# Mutating a minibinder against a DUF7716 domain-containing protein

The target is a DUF7716 domain-containing protein from the Microgenomates group.

Target sequence: MNNQLLSLIHILKNTNNFEWDTTLWCQGKKPFAIYTLCSVFRYGLVEGENPQDPQYIQAQENNLKYALNMAAAQDIVSNLKQQKQNITDDDLLNAFNFYMENDAFIDIKLDI

Starting binder: LRPSTPADRRLAAEYARHFAERLEKAVEKQRSPANKRFALTRIRMRLLDVLGSEAGRAVAVHRVAQRYLRLAERHL

Computed backbone of the complex, before any changes:
């Protein structure tokens, strides 16, 4: 699980399947895409703070960069679900990218 | 009770500090009253998660988390 490459959208649809104290690592740069490849594993909150960690080394081999902790990702999704009944994949991605850019949750009435 | 390792305590302190940063950002950057309240509520719950762990109950991490828990509750 933690060493597996997953699409960003799969992770965003399943944030509650991951422990809150894990971290999301993604290929590429923000803004991210539906099919951006990512991994989730337990690590500190400072990229490179434990350079000998096998999961960190594997992340580097897969061109993954630290994106966000899972607690924040879980909160992004919970926040979106309180604002909208029928959550599309694009809704999830937009909420995630908005948070990554603004350090604030999207407000559908204000930001869409 | 088994004492937590230094690595466990360091990680708990990192999360407490991170949730403190989220508190400051919620106060500063969250524009809608509903989303501000949501953010502060989630920060409170996350700080309680830290305090519930063995590593989070260590004296130094506990004091940091309690300070930010009280601050989050003040804004709610």
């Amino acid at each position: 699980m933690n060493n597996q490459l997953l699409s960003l959208i799969h992770i965003l649809k399943n944030t509650n399947n991951f422990e809150w104290d894990t971290t999301l690592w993604c290929q590429g740069k923000k803004p991210f895409a539906i099919y951006t490849l990512c991994s989730v594993f337990r690590y500190g909150l400072v990229e490179g703070e434990n350079p000998q960690d096998p999961q960190y080394i594997q992340a580097q081999e897969n061109n993954l960069k630290y994106a966000l902790n899972m607690a924040a990702a879980q909160d992004i999704v919970s926040n979106l679900k309180q604002q909208k009944q029928n959550i599309t994949d694009d809704d999830l991605l937009n909420a995630f990218n908005f948070y990554m850019e603004n350090d604030a949750f999207i407000d559908i009435k204000l930001d869409i | 009770l088994r004492p937590s390792t230094p690595a466990d305590r360091r990680l708990a302190a990192e999360y407490a500090r991170h949730f403190a940063e989220r508190l400051e950002k919620a106060v500063e950057k969250q524009r809608s009253p509903a989303n501000k309240r949501f953010a502060l509520t989630r920060i409170r719950m996350r700080l309680l998660d830290v305090l519930g762990s063995e590593a989070g109950r260590a004296v130094a991490v506990h004091r940091v988390a309690q300070r930010y828990l009280r601050l989050a509750e003040r804004h709610l």

All structures and binding effects here are computed estimates that would need confirming by experiment.

## 1. Arg31 to Met, Ser32 to Leu, Arg46 to Met

In the binder's loop, Arg31 forms a salt bridge with target Asp111, and Ser32 hydrogen-bonds to target Asp107. On its second helix, Arg46 pairs with target Asp75 and hydrogen-bonds to Gln74 and the Ala71 backbone. Does making all three hydrophobic improve or spoil binding?

It spoils predicted binding badly, and no reliable pose emerges. Stripping polar partners from three target aspartates is a plausible cause. The starting design remains the reference, the best design so far.

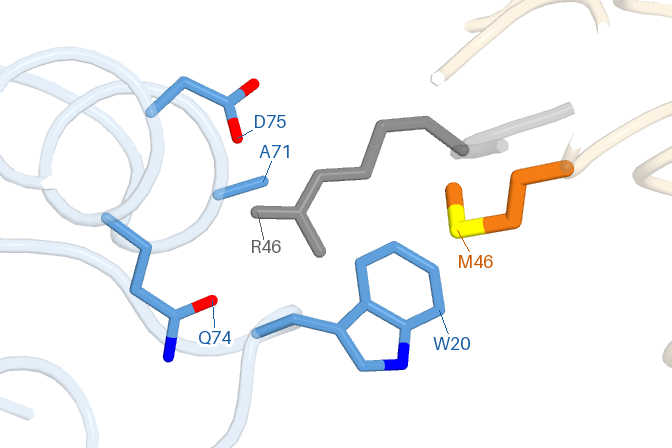
Arg46 to Met, laid onto the earlier pose near target Trp20, Ala71, Gln74 and Asp75, with the old side chain gray, the new one orange and target residues blue. These views use one predicted model apiece and draw its polar contacts as dashes; the text counts only contacts that most of the models share.

## 2. Arg22 to Leu, Gln30 to Thr, Arg46 to Leu

Arg22, on the first helix, shares target Asp75 with Arg46. Loop residue Gln30 rests on target Ala104 and Phe105, hydrogen-bonding to the latter's backbone. Is this variant tighter or looser than the reference?

Looser, by prediction. Leu22 has no lasting contact, Thr30 only grazes target Ala104, and Leu46 settles against target Trp20. That hydrophobic contact apparently cannot repay the lost salt bridges and hydrogen bonds.

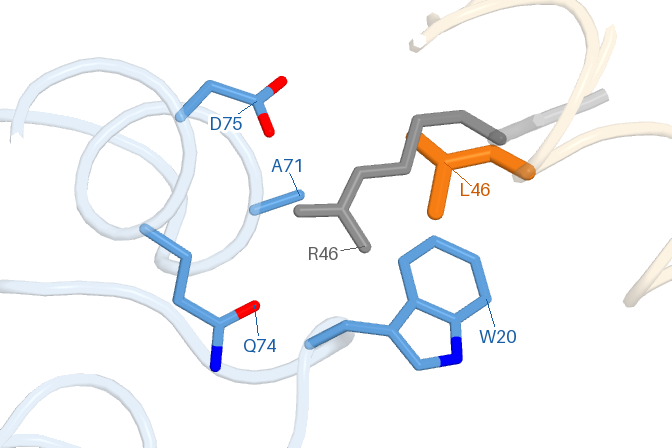
Arg46 to Leu, with target Trp20, Ala71, Gln74 and Asp75.

## 3. Asp49 to Phe

Asp49, on the second helix, just brushes target Trp20. Is an aromatic ring here harmful or helpful?

Neither, the prediction suggests. Phe49 and the neighboring Val50 now lie against Trp20, while binder His18 loses its packing with target Asn69. The gain and loss may cancel.

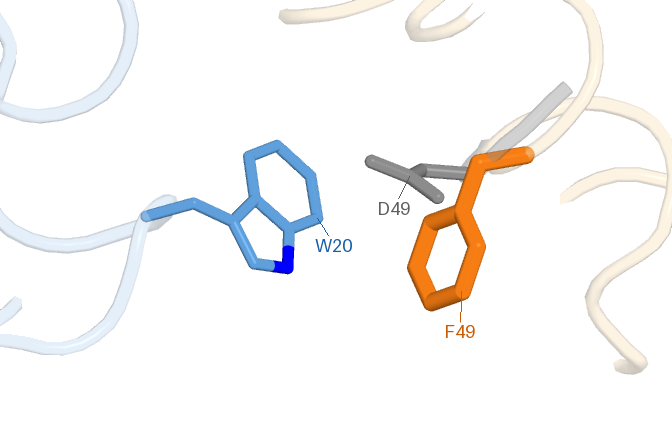
Asp49 to Phe, beside target Trp20.

## 4. Lys25 to Arg, Phe38 to Leu, Arg42 to Gln

Lys25, on the first helix, pairs with target Asp103. On the second, Phe38 covers target Asp75, Ser78, Asn79, Gln82 and Phe105, while Arg42 forms a salt bridge with Asp75. Would these mutations make a stronger or weaker binder?

A weaker one is predicted. Arg25 preserves its salt bridge, but Leu38 reaches only target Asn79 and Gln82, and Gln42 touches Asp75 without a charge to offer. The smaller footprint and missing charge are both suspects.

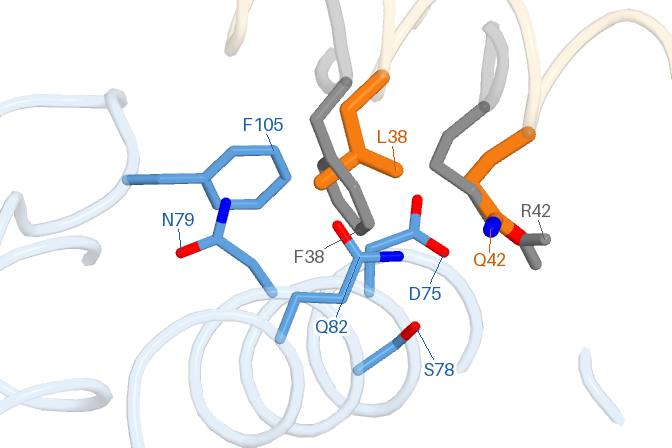
Phe38 to Leu and Arg42 to Gln, with target Asp75, Ser78, Asn79, Gln82 and Phe105.

## 5. Asp49 to Tyr

The reference still has Asp49 at the fringe of target Trp20. Does tyrosine improve the fit?

No, predicted binding is about unchanged. Tyr49 leans on Trp20, and binder Gln30 loses its packing with target Phe105. With two aromatics giving the same result, extra surface here seems worth little.

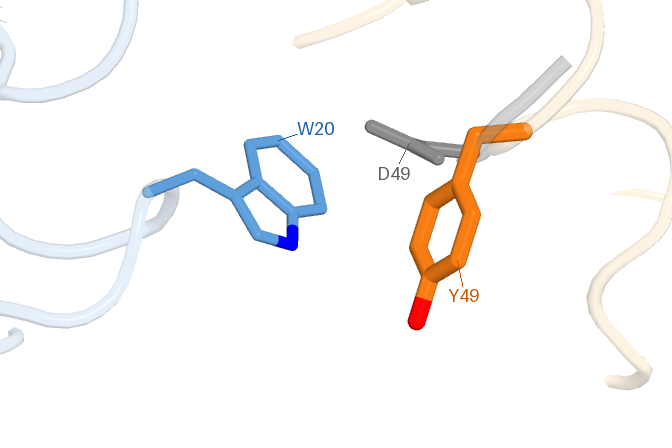
Asp49 to Tyr, beside target Trp20.

## 6. Arg31 to Gln

Arg31 reaches from the loop to target Asp111. Does a neutral glutamine make the variant bind less or more avidly?

About equally, as modelled. Gln31 finds no regular partner, and binder Asn35 loses its hydrogen bond to the target's Phe105 backbone. The salt bridge looks dispensable, perhaps because water competes for such charges.

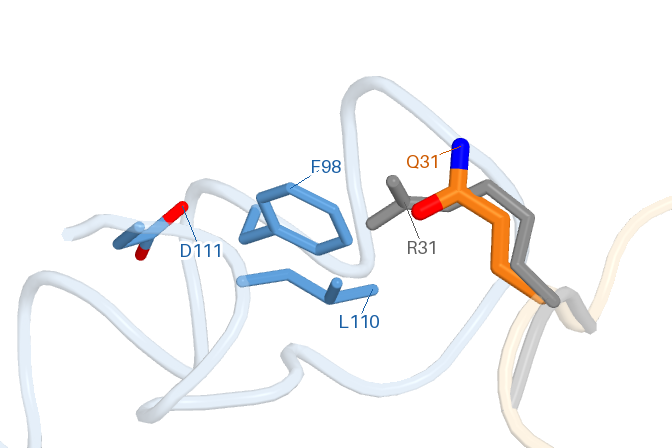
Arg31 to Gln, with target Phe98, Leu110 and Asp111.

## 7. Asp49 to Glu, Gln66 to Arg, Leu71 to Glu

Asp49 only skims target Trp20, while the binder's Gln66 and Leu71 sit on its third helix without lasting target contacts. Do these mutations tend to improve or spoil binding?

They improve predicted binding, and this variant becomes the reference. The contacts do not explain why: Glu49 still skims Trp20, and the other two remain unengaged. Glutamate favors helices more than aspartate does, so the binder's fold may benefit, but no single mutation can be credited.

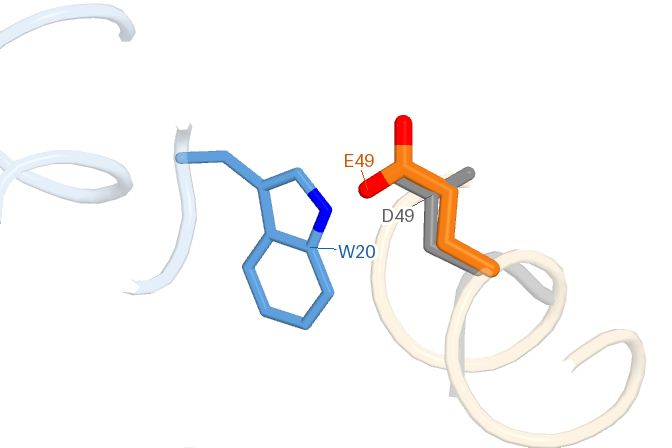
Asp49 to Glu, beside target Trp20.

## 8. Phe19 to Trp, Lys25 to Pro, Ala39 to Thr

Phe19, on the first helix, nestles against target Trp20 and Ala71. Lys25 pairs with target Asp103, and Ala39, on the second helix, meets target Phe105. Is the variant tighter or looser?

Much looser, according to the prediction. Trp19 and Pro25 lose hold of the target, and Thr39 hardly reaches Phe105. Proline can disrupt a helix and tryptophan may not fit, either of which could explain why binder Glu14 and Tyr15 also lose hydrogen bonds.

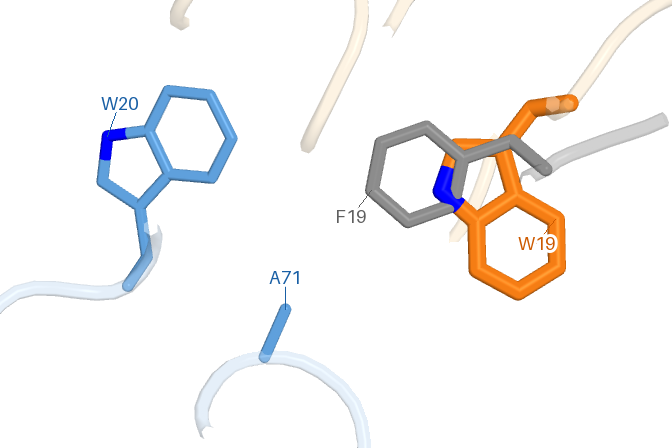
Phe19 to Trp, with target Trp20 and Ala71.

## 9. Ala39 to Gln

Ala39 presents just a methyl group to target Phe105. Is a longer, polar side chain harmful or helpful?

Harmful, in the model. Gln39 still contacts Phe105, but binder Arg22 swings from target Asp75 to Tyr99 and Asp103. That rearrangement suggests crowding in a space better suited to alanine.

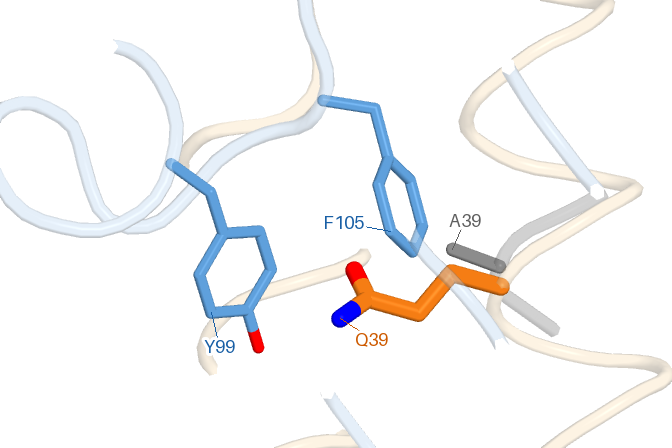
Ala39 to Gln, with target Tyr99 and Phe105.

## 10. Gln30 to Ile

Gln30 lies along target Ala104 and Phe105 and hydrogen-bonds to the Phe105 backbone. Would isoleucine make a stronger or weaker binder?

A far weaker one is expected. Ile30 retains only the Ala104 contact, and binder Arg31 loses target Asp111. Since that salt bridge was dispensable earlier, the likelier cause is losing glutamine's reach and its hydrogen-bonding amide.

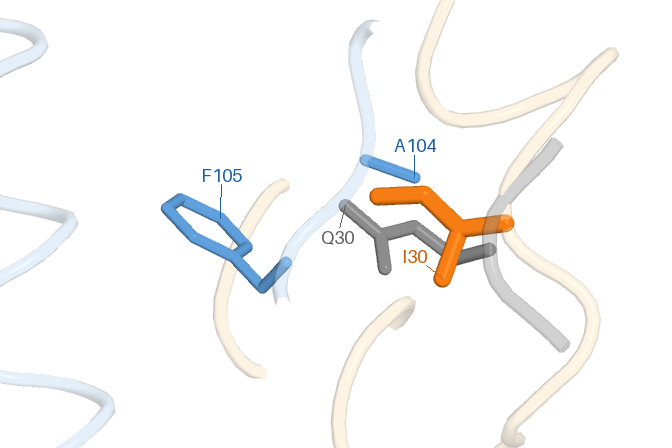
Gln30 to Ile, with target Ala104 and Phe105.

## 11. Phe38 to Tyr

Phe38 spans the target helix from Asp75 to Gln82 and also touches Phe105. Does adding a hydroxyl improve complementarity?

No, computed binding stays about level. Tyr38 keeps most of the packing, gives up target Ser78, and hydrogen-bonds to the backbone of Asp75 and Asn79. The ring probably does the work, with the new bonds merely replacing bonds to water.

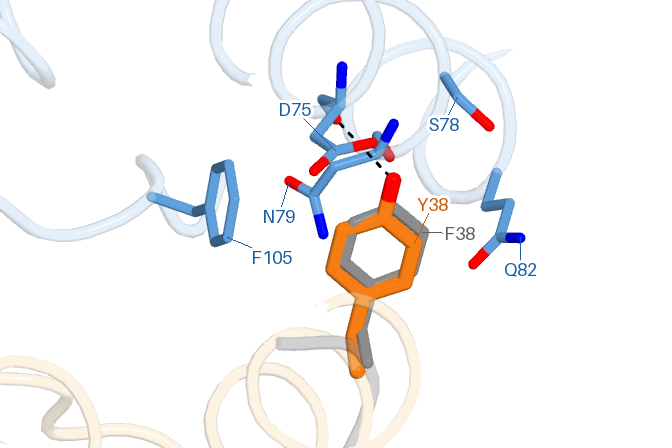
Phe38 to Tyr, with target Asp75, Ser78, Asn79, Gln82 and Phe105.

## 12. Leu11 to Tyr, Glu14 to Gln, Arg42 to Trp

On the first helix, Leu11 touches the target's Arg42, and Glu14 hydrogen-bonds to the target's Leu45 backbone, near the like charge of its Glu49. The binder's own Arg42 pairs with target Asp75. Does this variant bind less or more avidly?

Less avidly, the calculation suggests. Gln14 rests on target Leu45 and Val46, but Tyr11 only grazes target Asp21, and Trp42 scarcely meets Asp75 and Ser78. Any relief of charge repulsion seems outweighed by the lost salt bridge and packing.

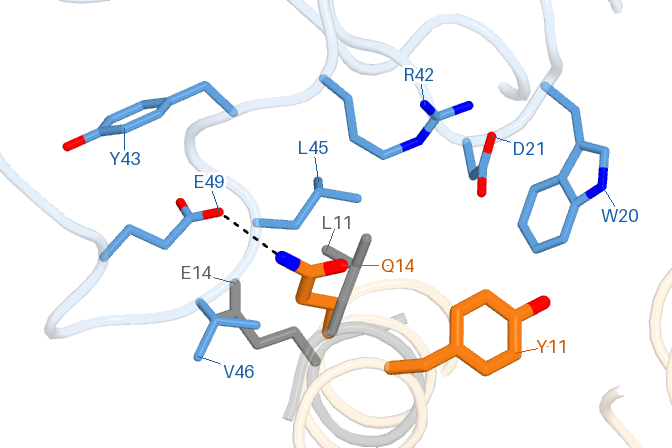
Glu14 to Gln and Leu11 to Tyr, with target Trp20, Asp21, Arg42, Tyr43, Leu45, Val46 and Glu49.

## 13. Phe19 to Tyr, Glu49 to Ile, Val50 to Glu

All three binder residues face target Trp20, Phe19 closely and the other two glancingly. Do the replacements improve or spoil binding?

They spoil it severely in the prediction. None holds a target contact, and binder Glu14 and Tyr15 lose hydrogen bonds. A hydroxyl at 19 or a charge at 50 may be unwelcome in this hydrophobic patch.

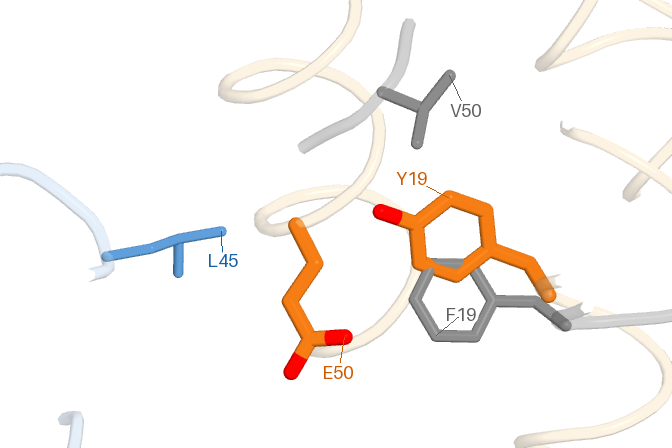
Phe19 to Tyr and Val50 to Glu near target Leu45, with the old binder laid onto the new pose.

## 14. Glu14 to His, Lys25 to Asn, Ala39 to Trp

Glu14 bonds to the target's Leu45 backbone, Lys25 pairs with its Asp103, and Ala39 touches its Phe105. Is the variant tighter or looser than the reference?

It is predicted to be looser. His14 keeps the hydrogen bond and Trp39 adds contact with target Tyr99, but Asn25 loses the salt bridge. Binder Asn35 also lets go of the Phe105 backbone, so bulk at 39 may again be disturbing its neighbors.

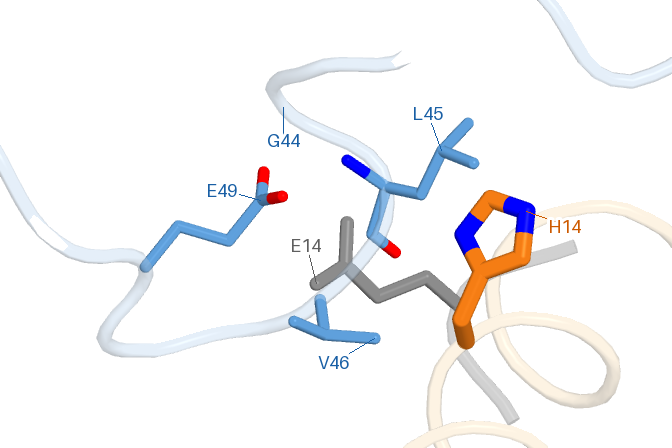
Glu14 to His, with target Gly44, Leu45, Val46 and Glu49.

## 15. Gln30 to Trp, Ser32 to Arg, Asn35 to Trp

Gln30 and Ser32 hydrogen-bond to the target's Phe105 backbone and Asp107, respectively. Asn35, early in the second helix, bonds to target Asn79 and the backbone of Phe105 and Ile106. Are larger residues harmful or helpful?

Very harmful, by prediction, with no dependable pose to inspect. Two tryptophans probably cannot fit into this close network of hydrogen bonds, though Arg32 could share the blame.

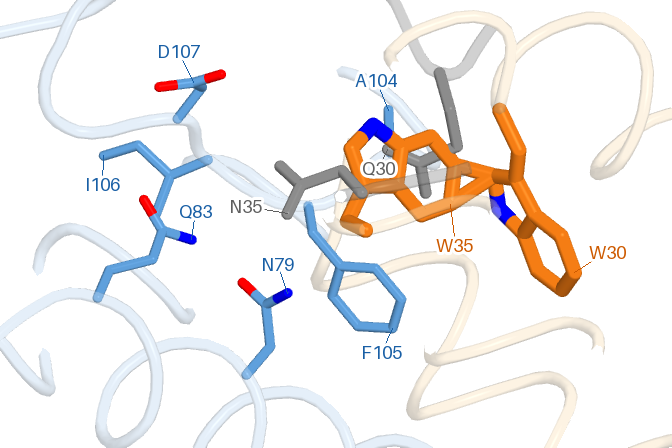
Asn35 to Trp and Gln30 to Trp, laid onto the earlier pose near target Asn79, Gln83 and Ala104 through Asp107.

## 16. Asn35 to Gln

Asn35 links target Asn79 to the backbone of Phe105 and Ile106. Would the same amide on a longer arm give a stronger or weaker binder?

Stronger, as computed, and this variant becomes the reference. Gln35 keeps the bonds to Asn79 and Ile106 but drops Phe105. Farther away, binder His18 gains target Trp20, Tyr15 bonds to the side chain of target Asp21 instead of its backbone, and Glu14 moves away from target Glu49. The extra length may let the whole binder sit more comfortably.

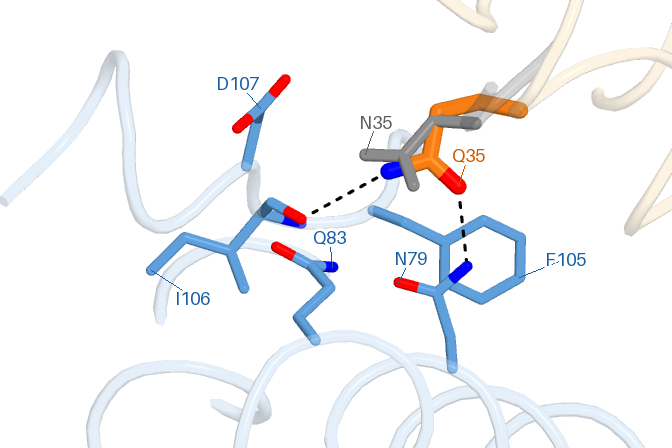
Asn35 to Gln, with target Asn79, Gln83, Phe105, Ile106 and Asp107.

## 17. Lys25 to Arg, Lys29 to Gly, Arg42 to Val

Both lysines lie against target Asp103, with Lys25 forming a salt bridge, and binder Arg42 pairs with target Asp75. Does this set improve the fit?

No, predicted binding worsens. Arg25 keeps the bridge, but Gly29 has almost no contact, Val42 cannot pair with Asp75, and binder Gln30 loses a bond to the Asp103 backbone. Lost charge and a floppier helix end may both contribute.

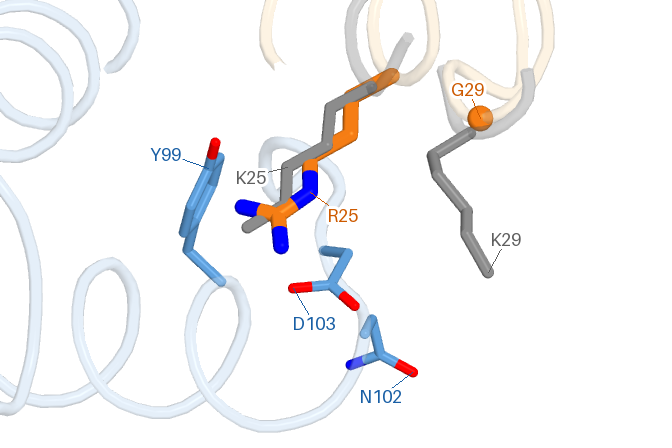
Lys25 to Arg and Lys29 to Gly, with target Tyr99, Asn102 and Asp103.

## 18. Phe19 to Asn

In the current reference, Phe19 sits against target Trp20. Does a small polar residue bind less or more avidly?

Far less avidly, the model predicts. Asn19 only brushes target Trp20, Asn69, Ala71 and Ala72, and binder His18 loses Trp20 too. Together with the tryptophan and tyrosine variants, this suggests that the site needs both phenylalanine's size and its nonpolar character.

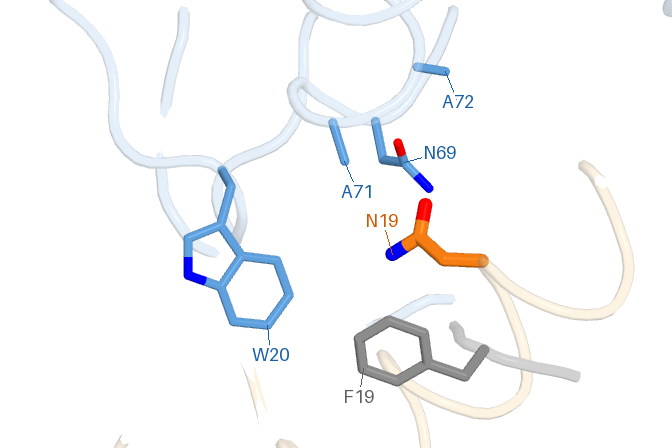
Phe19 to Asn, with target Trp20, Asn69, Ala71 and Ala72.

## 19. Arg22 to Gln

Arg22 now touches target Ala72, pairs with Asp75 and hydrogen-bonds to Tyr99. Does glutamine improve or spoil binding?

It seems to do neither in the prediction, so the reference stands. Gln22 makes only faint contact with target Asn69 and Tyr99. Binder Arg42 and Arg46 may already satisfy Asp75, leaving a third arginine little to add.

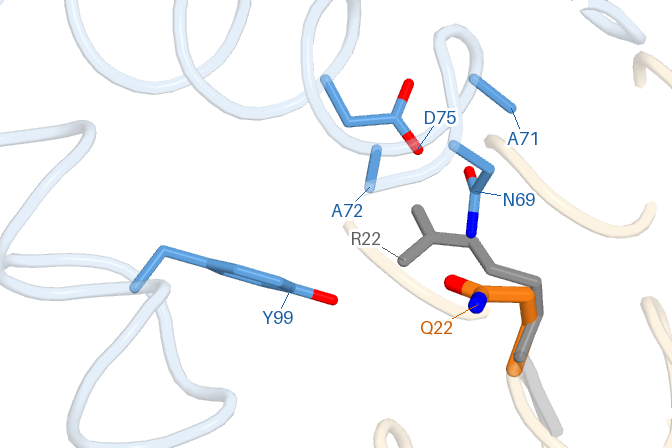
Arg22 to Gln, with target Asn69, Ala71, Ala72, Asp75 and Tyr99.

## What this target wants from a binder

The best design is variant 16, which carries Asn35 to Gln, Asp49 to Glu, Gln66 to Arg and Leu71 to Glu. It has a confidently modelled interface and is predicted to bind far better than the start.

Final binder: LRPSTPADRRLAAEYARHFAERLEKAVEKQRSPAQKRFALTRIRMRLLEVLGSEAGRAVAVHRVARRYLREAERHL

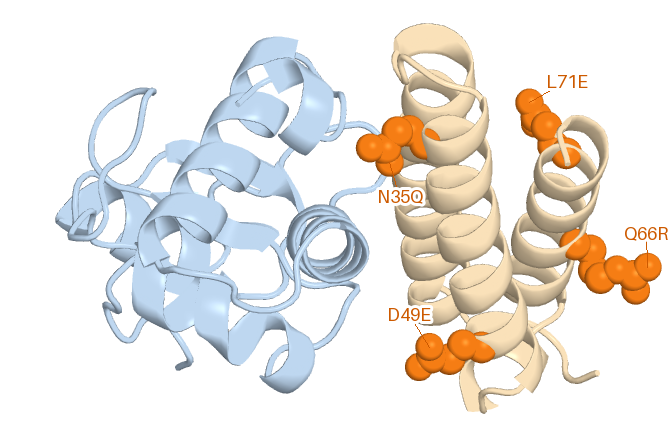
The final complex, with the target pale blue, the binder pale orange and side chains that differ from the start as orange spheres.

The predictions favor phenylalanine at binder position 19 against target Trp20, and glutamines at 30 and 35 to hydrogen-bond with the backbone of the target's Asp103 to Ile106 loop. Position 38 suits phenylalanine or tyrosine lying across the target helix, while 39 does best as a small alanine against target Phe105.

They also favor arginines at 42 and 46 for target Asp75, and a positive residue at 25 for target Asp103, although those charges were only removed alongside other mutations. Arg22 and Arg31 can each become glutamine at little predicted cost, and aromatics at 49 bring no clear gain.

The changes to avoid, on this evidence, are replacing Phe19, enlarging Ala39, and trading the polar residues that face Asp75 or the target loop for hydrophobic ones.